Designing a Minibinder Against a HigB Family Toxin

How can one small protein cover greasy side chains while also satisfying the charges and hydrogen-bonding groups beside them? That is the problem posed by this site on a type II toxin-antitoxin system HigB family toxin from Dyadobacter. The structures and binding effects that follow all come from computation rather than measurement.

The target sequence is: MLIEGTRILIKLKLKNQGNTKLTKAIENLIADFESIECISTENFQTLRKDADKVHSNGIYFLNIHHHRVLVLIEFEENEATVLWAGSHDEYVSIFKNNKRSIEKWLKSNNILK

The starting binder, 63 residues long, is: MSEDEILAILLIINEERHRILRFYRRILRELKKDPKSKENQKLIKIVKAKIKITVSFFSALGV

In silico complex, binder last:
Amino acid sequence: MLIEGTRILIKLKLKNQGNTKLTKAIENLIADFESIECISTENFQTLRKDADKVHSNGIYFLNIHHHRVLVLIEFEENEATVLWAGSHDEYVSIFKNNKRSIEKWLKSNNILK
Amino acid sequence: MSEDEILAILLIINEERHRILRFYRRILRELKKDPKSKENQKLIKIVKAKIKITVSFFSALGV
């Protein structure tokens, strides 16, 4: 699966150079996406049990060592796009642990209408 | 070298990574249009191996 928007992950890695568990988790995430062939949500969540589906359009939060990554997965295109990444505290501040706030953020960023 | 300069270099390298991988995945998409072709099945394996090498190479560069 092609993974796009990885500039977000590279920035996170550079800001956290001393955090080897995080930087390794980022590297593994990218490599895992490049190796995955998924056709559905169920297939993806079997490979990535931490994936939290937050929208019917194929949008998920993932957990990587005290951080969250928001991804859009287009199964028909075999593509994933990183939309956002941040610490758990940033996640709580922006998304407030609820799907309504997540949807509002997606609309504000022109990812949803 | 400043952090901003390091980031700019890494982002340039990352754009090249994406360009190469998008090219290989375009080839895979074309080959998968005739999946019963033995030649296409062989070429799919070769292109997948090149993708794996490309990902590993750029990972060693920090992207």

The target offers hydrophobic Ile10 and Leu14 on a helix, polar groups around Glu4 and Thr6, and further acids at Glu34, Glu37 and Glu77. The binder meets them with two helices, mainly the first. Each round makes one swap in the incumbent, the best design so far, and compares the result with it.

Round 1 tries L7G. Binder Leu7, early in the first helix, rests against target Lys11 and Leu14. Note that the swap greatly weakens predicted affinity, so the starting design stays. No reliable bound arrangement emerges. Glycine removes the side chain and tends to loosen helices, and either effect could be responsible.

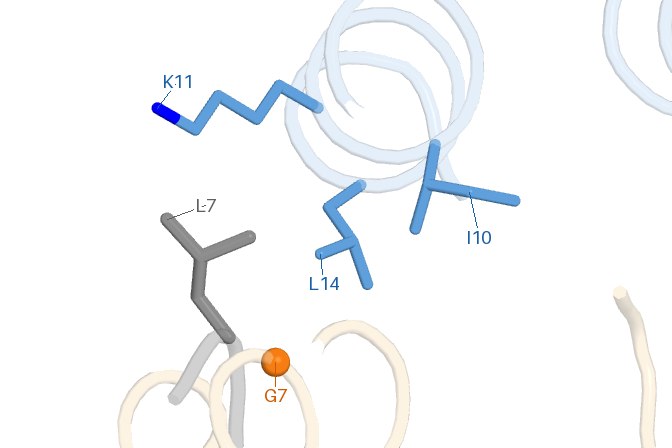
L7G near target Ile10, Lys11 and Leu14, with the old side chain gray, the new one orange and target residues blue. These views use one predicted model apiece and draw its polar contacts as dashes; the text counts only contacts that most of the models share.

Round 2 tries R29K, farther along the first helix, where binder Arg29 forms a salt bridge with target Glu77. Scoring suggests better binding, and Lys29 joins the incumbent. The lysine keeps the positive charge but holds no lasting target contact in this model, so the contacts do not explain the gain.

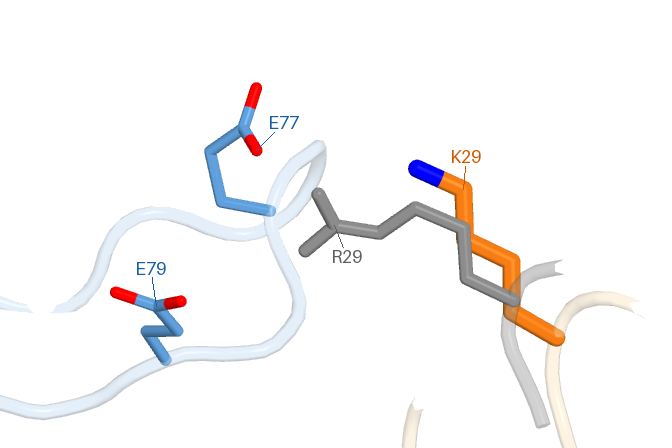
R29K near target Glu77 and Glu79.

Round 3 tries R25H. Binder Arg25 lies against target Met1 and Leu2 and holds target Glu34 by a salt bridge and a backbone hydrogen bond. The prediction is a probable improvement, and His25 is carried forward. Histidine still covers Met1 and Leu2 and hydrogen bonds to Glu34, while binder Arg17 loses its own bridge to that acid. A compact polar ring may fit here better than a long cation.

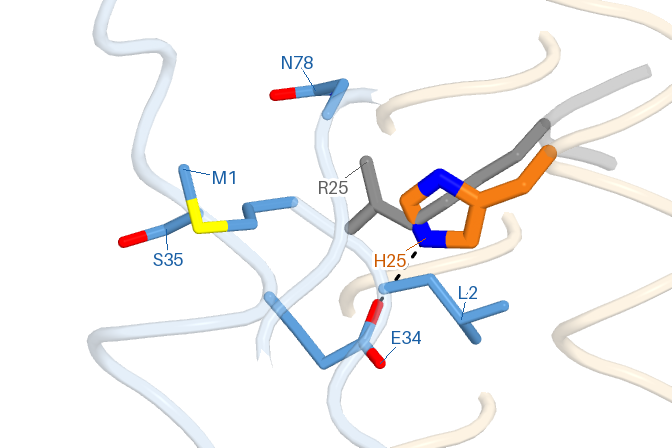
R25H near target Met1, Leu2 and Glu34.

Round 4 tries N14D. Binder Asn14 hydrogen bonds to target Thr6 and touches target Ile10. On a quick pass, the swap seems neutral for predicted binding, and Asn14 stays. Aspartate makes both of the same contacts, presumably because it has nearly the same shape and can also accept a hydrogen bond.

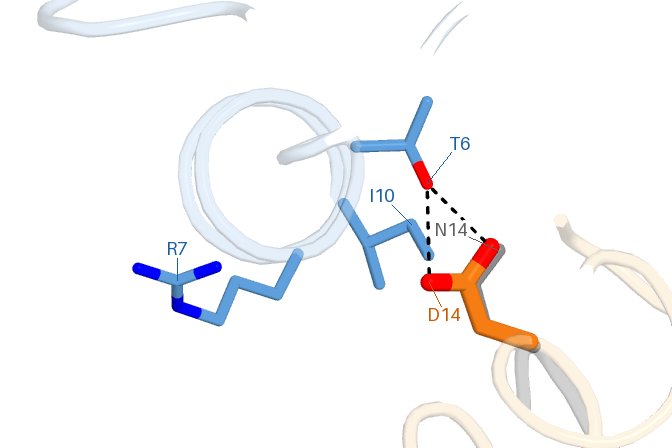
N14D near target Thr6, Arg7 and Ile10.

Round 5 tries R22N. Binder Arg22 leans on target Leu2 and pairs with the charge of target Glu4. The swap is predicted to leave binding about unchanged and is not kept. Asparagine still touches Leu2, but the salt bridge goes, as does the hydrogen bond from binder His18 to target Thr6. Both appear dispensable in this incumbent.

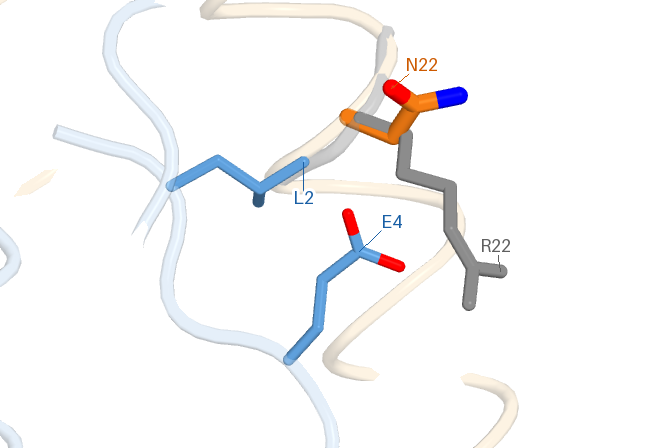
R22N near target Leu2 and Glu4.

Round 6 tries E3L. Binder Glu3, at the start of the first helix, lies against target Leu14. Our model suggests that the swap has little effect on recognition, so Glu3 stays. Leucine touches the same partner. A greasier side chain may add little because this position is at the rim of the interface.

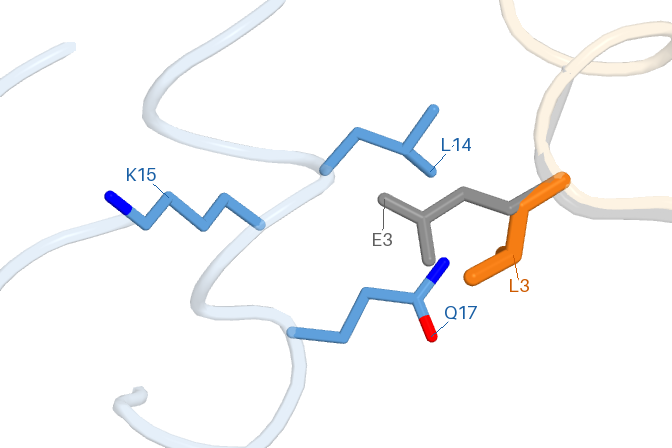
E3L near target Leu14, Lys15 and Gln17.

Round 7 tries L7F, returning to the binder leucine that meets target Lys11 and Leu14. Note that predicted affinity stays about as it is, and Leu7 remains. Phenylalanine keeps both contacts and reaches target Ile10, while binder His18 loses its bond to target Thr6. Taken with the glycine result, this suggests that the position needs hydrophobic bulk and that leucine supplies enough.

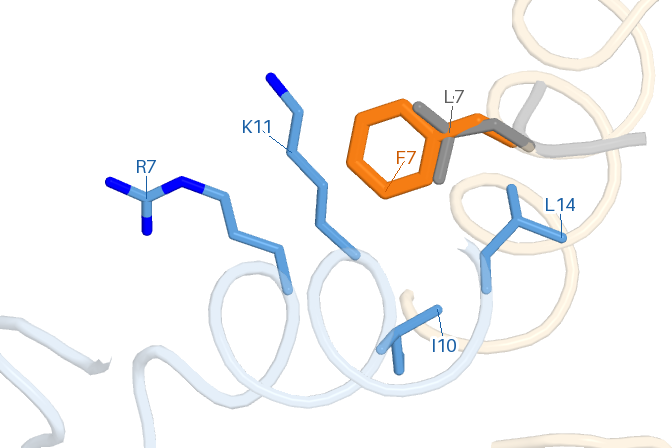
L7F near target Arg7, Ile10, Lys11 and Leu14.

Round 8 tries R22K, replacing the binder arginine that touches target Leu2 and bridges to target Glu4. Scoring suggests essentially unchanged binding, and the incumbent stands. Lysine keeps only the Leu2 contact, and binder His18 again lets go of target Thr6. Preserving a charge does not guarantee preserving its salt bridge, probably because reach and geometry also matter.

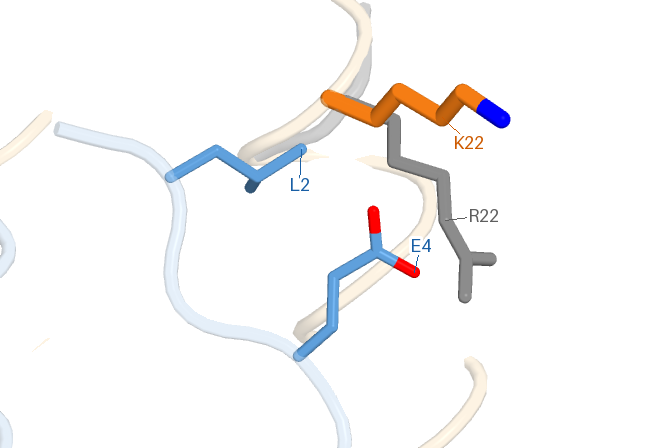
R22K near target Leu2 and Glu4.

Round 9 tries E3R, reversing the charge of the binder glutamate beside target Leu14. The prediction is a probable wash, so Glu3 stays. Arginine lies against Leu14 and adds a hydrogen bond to its backbone. Such a bond at the rim may be worth little more than the bonds to water that it replaces.

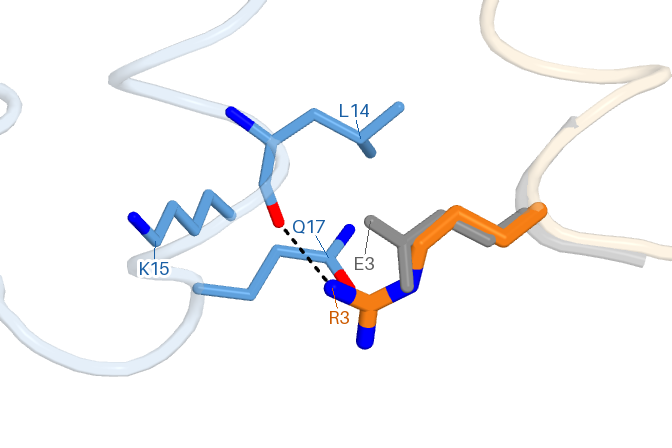
E3R near target Leu14, Lys15 and Gln17.

Round 10 tries H18Q. Binder His18, midway along the first helix, touches target Glu4 and hydrogen bonds to target Thr6. At first look the swap seems to help computed binding, and Gln18 enters the incumbent alongside His25 and Lys29. Glutamine hydrogen bonds to target Glu4 and the backbone of target Ile3. Binder Leu10 also gains contact with target Leu14, and binder Leu11 with target Ile10. The flexible amide may suit the target strand and let the helix settle more closely.

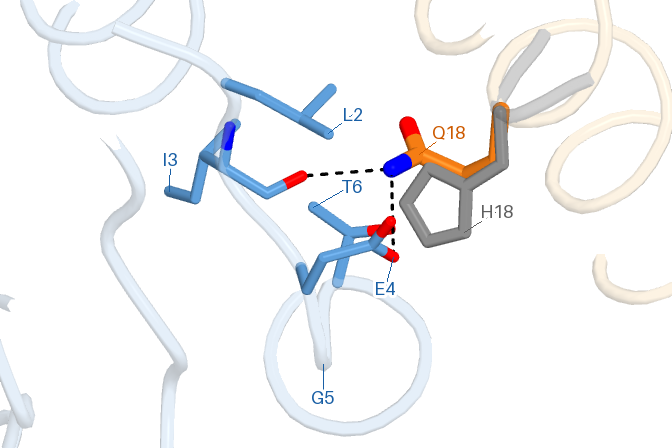
H18Q near target Ile3, Glu4 and Thr6.

Round 11 tries R22N again, now with Gln18 in the binder. Arg22 still touches target Leu2 and bridges to target Glu4. The swap is predicted to weaken binding and is dropped. Asparagine only grazes the two partners, and binder Leu10 loses target Leu14. Since this swap is neutral alongside His18, the arginine may support the particular fit that comes with Gln18, one helical turn away. A tolerated swap needs retesting when its neighbors change.

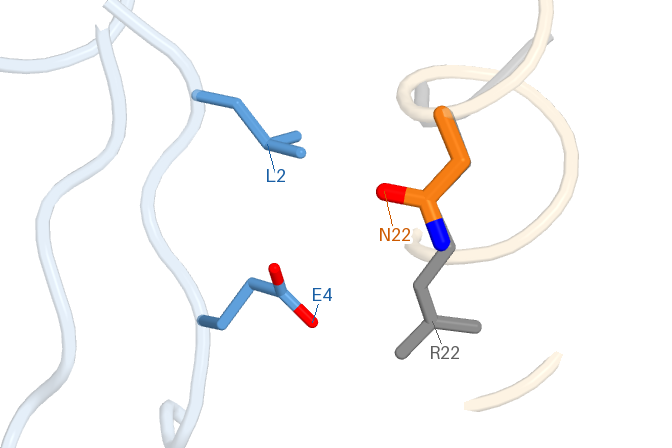
R22N beside target Leu2 and Glu4.

Round 12 tries K32H. Binder Lys32, late in the first helix, forms a salt bridge with target Glu37. Our model suggests that recognition is hardly affected, and Lys32 stays. Histidine makes only a glancing contact with the acid. The bridge may be cheap to lose because binder Lys48 also pairs with it.

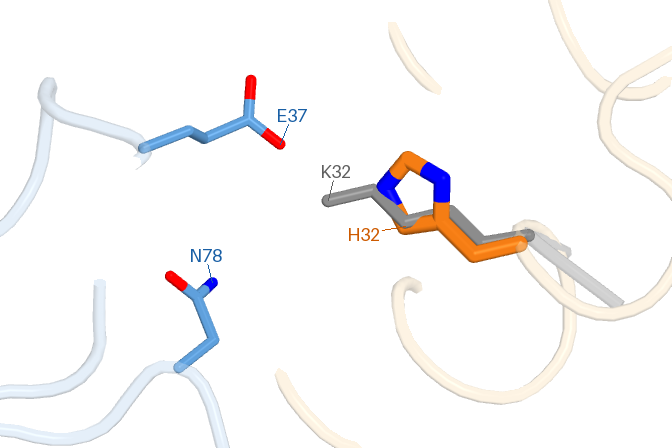
K32H near target Glu37 and Asn78.

Round 13 tries N14Q, lengthening the binder asparagine that bonds to target Thr6 and touches target Ile10. Note that predicted affinity weakens, so Asn14 stays. Glutamine keeps both contacts and adds target Arg7. However, binder Leu10, Leu11 and Arg17 lose their respective contacts with target Leu14, Ile10 and Thr6. The extra methylene plausibly props the helix away from the surface.

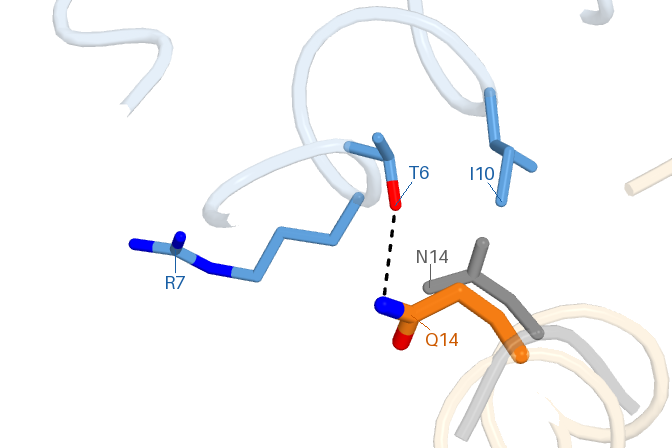
N14Q near target Thr6, Arg7 and Ile10.

Round 14 tries R17T. In the incumbent, binder Arg17 hydrogen bonds to target Thr6. Scoring suggests far poorer binding, and Arg17 stays. Threonine finds no stable partner. Binder Leu11, Asn14 and Gln18 gain contacts with target Lys11, Thr6 and the Gly5 backbone, respectively, but binder Glu3 and Ile6 leave target Leu14, and binder Leu7 leaves target Lys11. The helix seems to shift, perhaps because threonine lacks reach and its branched side chain suits helices poorly.

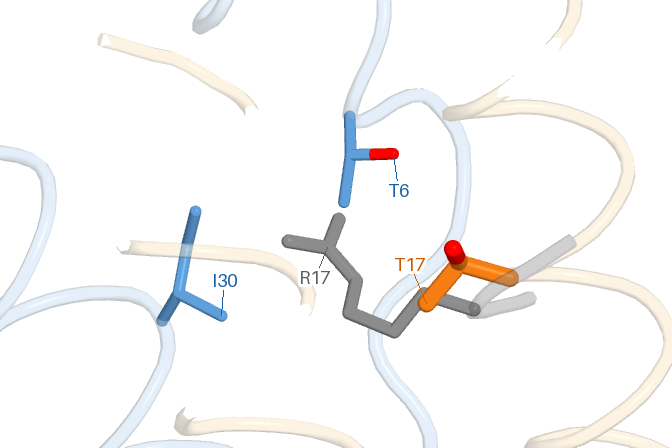
R17T near target Thr6 and Ile30.

Round 15 tries K48Q. Binder Lys48, on the second helix, forms a salt bridge with target Glu37. The computed result is a probable wash, and Lys48 stays. Glutamine scarcely meets the acid. As with binder Lys32, a single bridge to Glu37 appears to contribute little, although losing both together is untested.

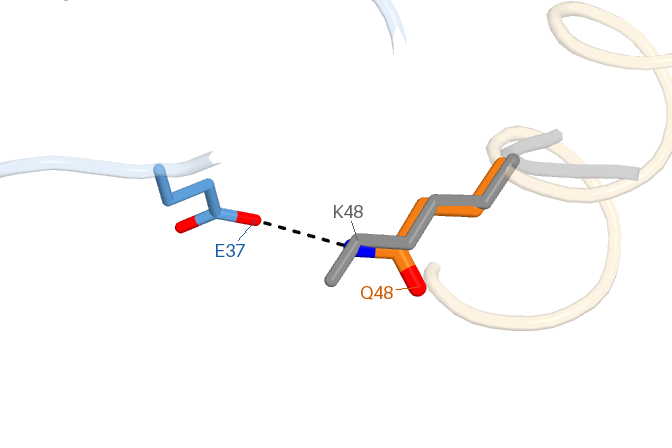
K48Q near target Glu37.

Round 16 tries H25L. Binder His25 covers target Met1 and Leu2 and hydrogen bonds to target Glu34. On a quick pass, the swap seems to hurt predicted binding, so His25 stays. Leucine touches only Leu2. Binder Arg17 switches from target Thr6 to a bridge with Glu34, binder Leu21 loses Glu34, and binder Lys48 loses target Glu37. A side chain unable to bond to Glu34 may leave that acid to draw Arg17 away.

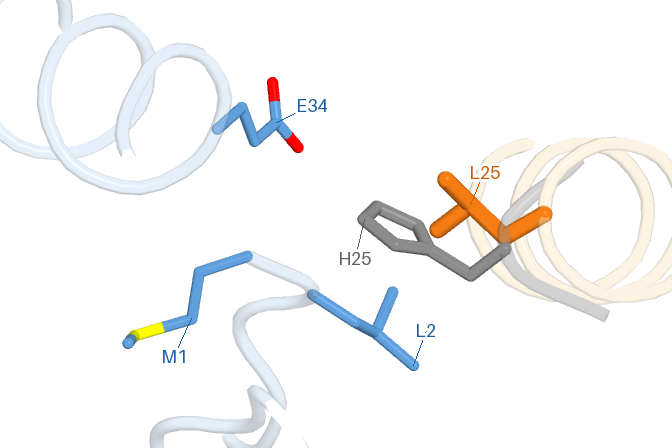
H25L near target Met1, Leu2 and Glu34.

Round 17 tries I6M. Binder Ile6, early in the first helix, sits against target Leu14. The swap is expected to leave binding much the same and is not kept. Methionine makes the same contact, which suggests that the exact shape of this hydrophobic side chain matters little.

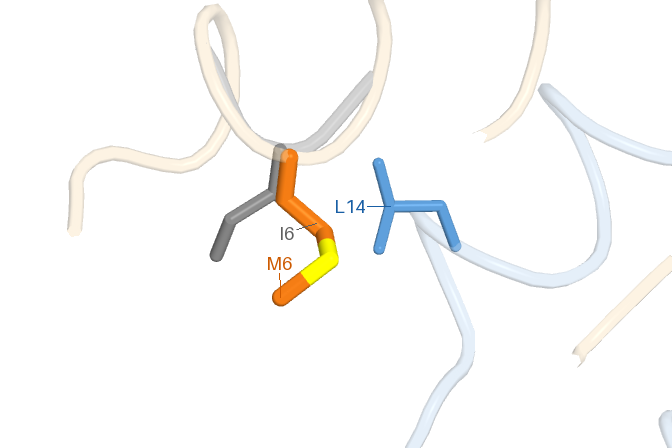
I6M near target Leu14.

Round 18 tries H25R, restoring the original residue where binder His25 meets target Met1, Leu2 and Glu34. Our model suggests that this hinders recognition, and His25 stays. Arginine touches Met1 and Leu2 and recovers its salt bridge and backbone bond with Glu34. Binder Arg17 again trades target Thr6 for Glu34, while binder Leu10 and Leu21 lose target Leu14 and Glu34. Leucine and arginine thus disturb some of the same neighbors, so histidine's advantage may lie in the arrangement it allows around it.

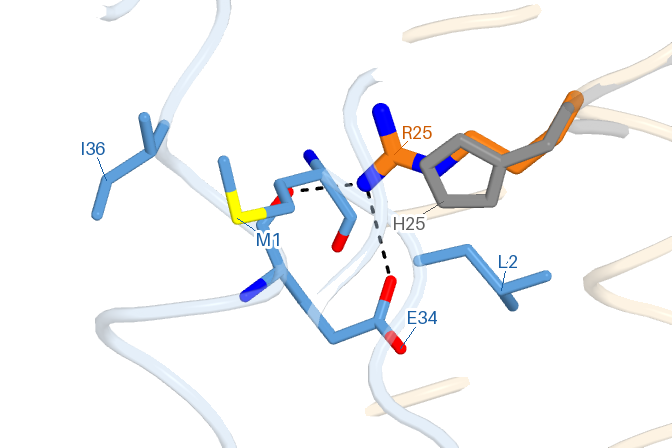
H25R near target Met1, Leu2, Glu34 and Ile36.

Round 19 tries L21K. Binder Leu21, in the middle of the first helix, lies against target Glu34. Note that predicted affinity falls sharply, and Leu21 stays. Lysine touches target Leu2 and Glu34 and forms a salt bridge with the latter, but binder Leu10 loses target Leu14 and binder Val55 loses target Ala31. Stripping water from a charge in this central spot probably costs more than the bridge repays.

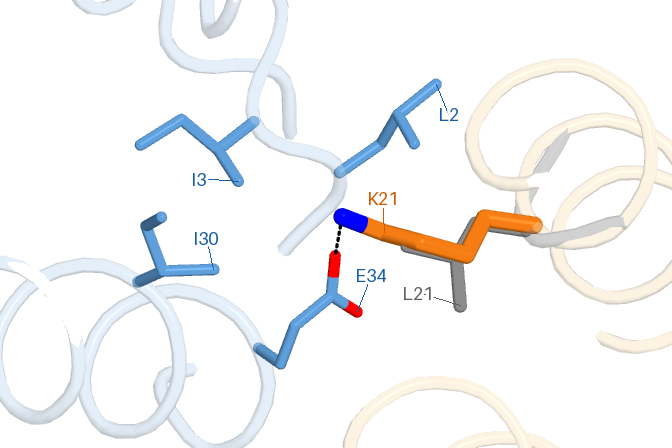
L21K near target Leu2, Ile3, Ile30 and Glu34.

The best design overall carries R29K, R25H and H18Q. It is predicted to bind far better than the start, and its interface is modelled with confidence. In this final model, binder Lys29 does bridge to target Glu77, so its lack of contact in round 2 should be read cautiously.

The final sequence is: MSEDEILAILLIINEERQRILRFYHRILKELKKDPKSKENQKLIKIVKAKIKITVSFFSALGV

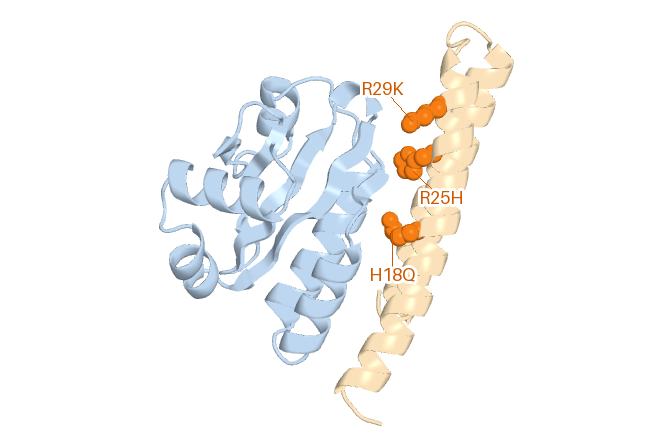
The whole final complex, with the target pale blue, the binder pale orange and the side chains changed by H18Q, R25H and R29K as orange spheres.

What does this target want from a binder? The predictions favor a helix that begins with a hydrophobic face, with binder Ile6, Leu7, Leu10 and Leu11 covering the patch around target Ile10 and Leu14. Binder position 7 accepts leucine or phenylalanine. In the middle, they favor polar side chains of suitable length: short asparagine or aspartate at binder position 14 and long arginine at 17 for target Thr6, glutamine at 18 for target Ile3 and Glu4, and, once that glutamine is present, arginine at 22. Around target Glu34, they favor leucine at binder position 21 and histidine at 25, with binder Ile51 and Val55 adding contact from the second helix.

Lysine is preferred to arginine at binder position 29 for reasons that remain unclear, while positions 3, 6, 32 and 48 tolerate the single swaps tried. The predictions argue most strongly against glycine at 7, threonine at 17 and lysine at 21, and also against glutamine at 14, leucine or arginine at 25, and asparagine at 22 alongside Gln18. Although the site has many acids, they favor a close fit along the whole helix over additional salt bridges.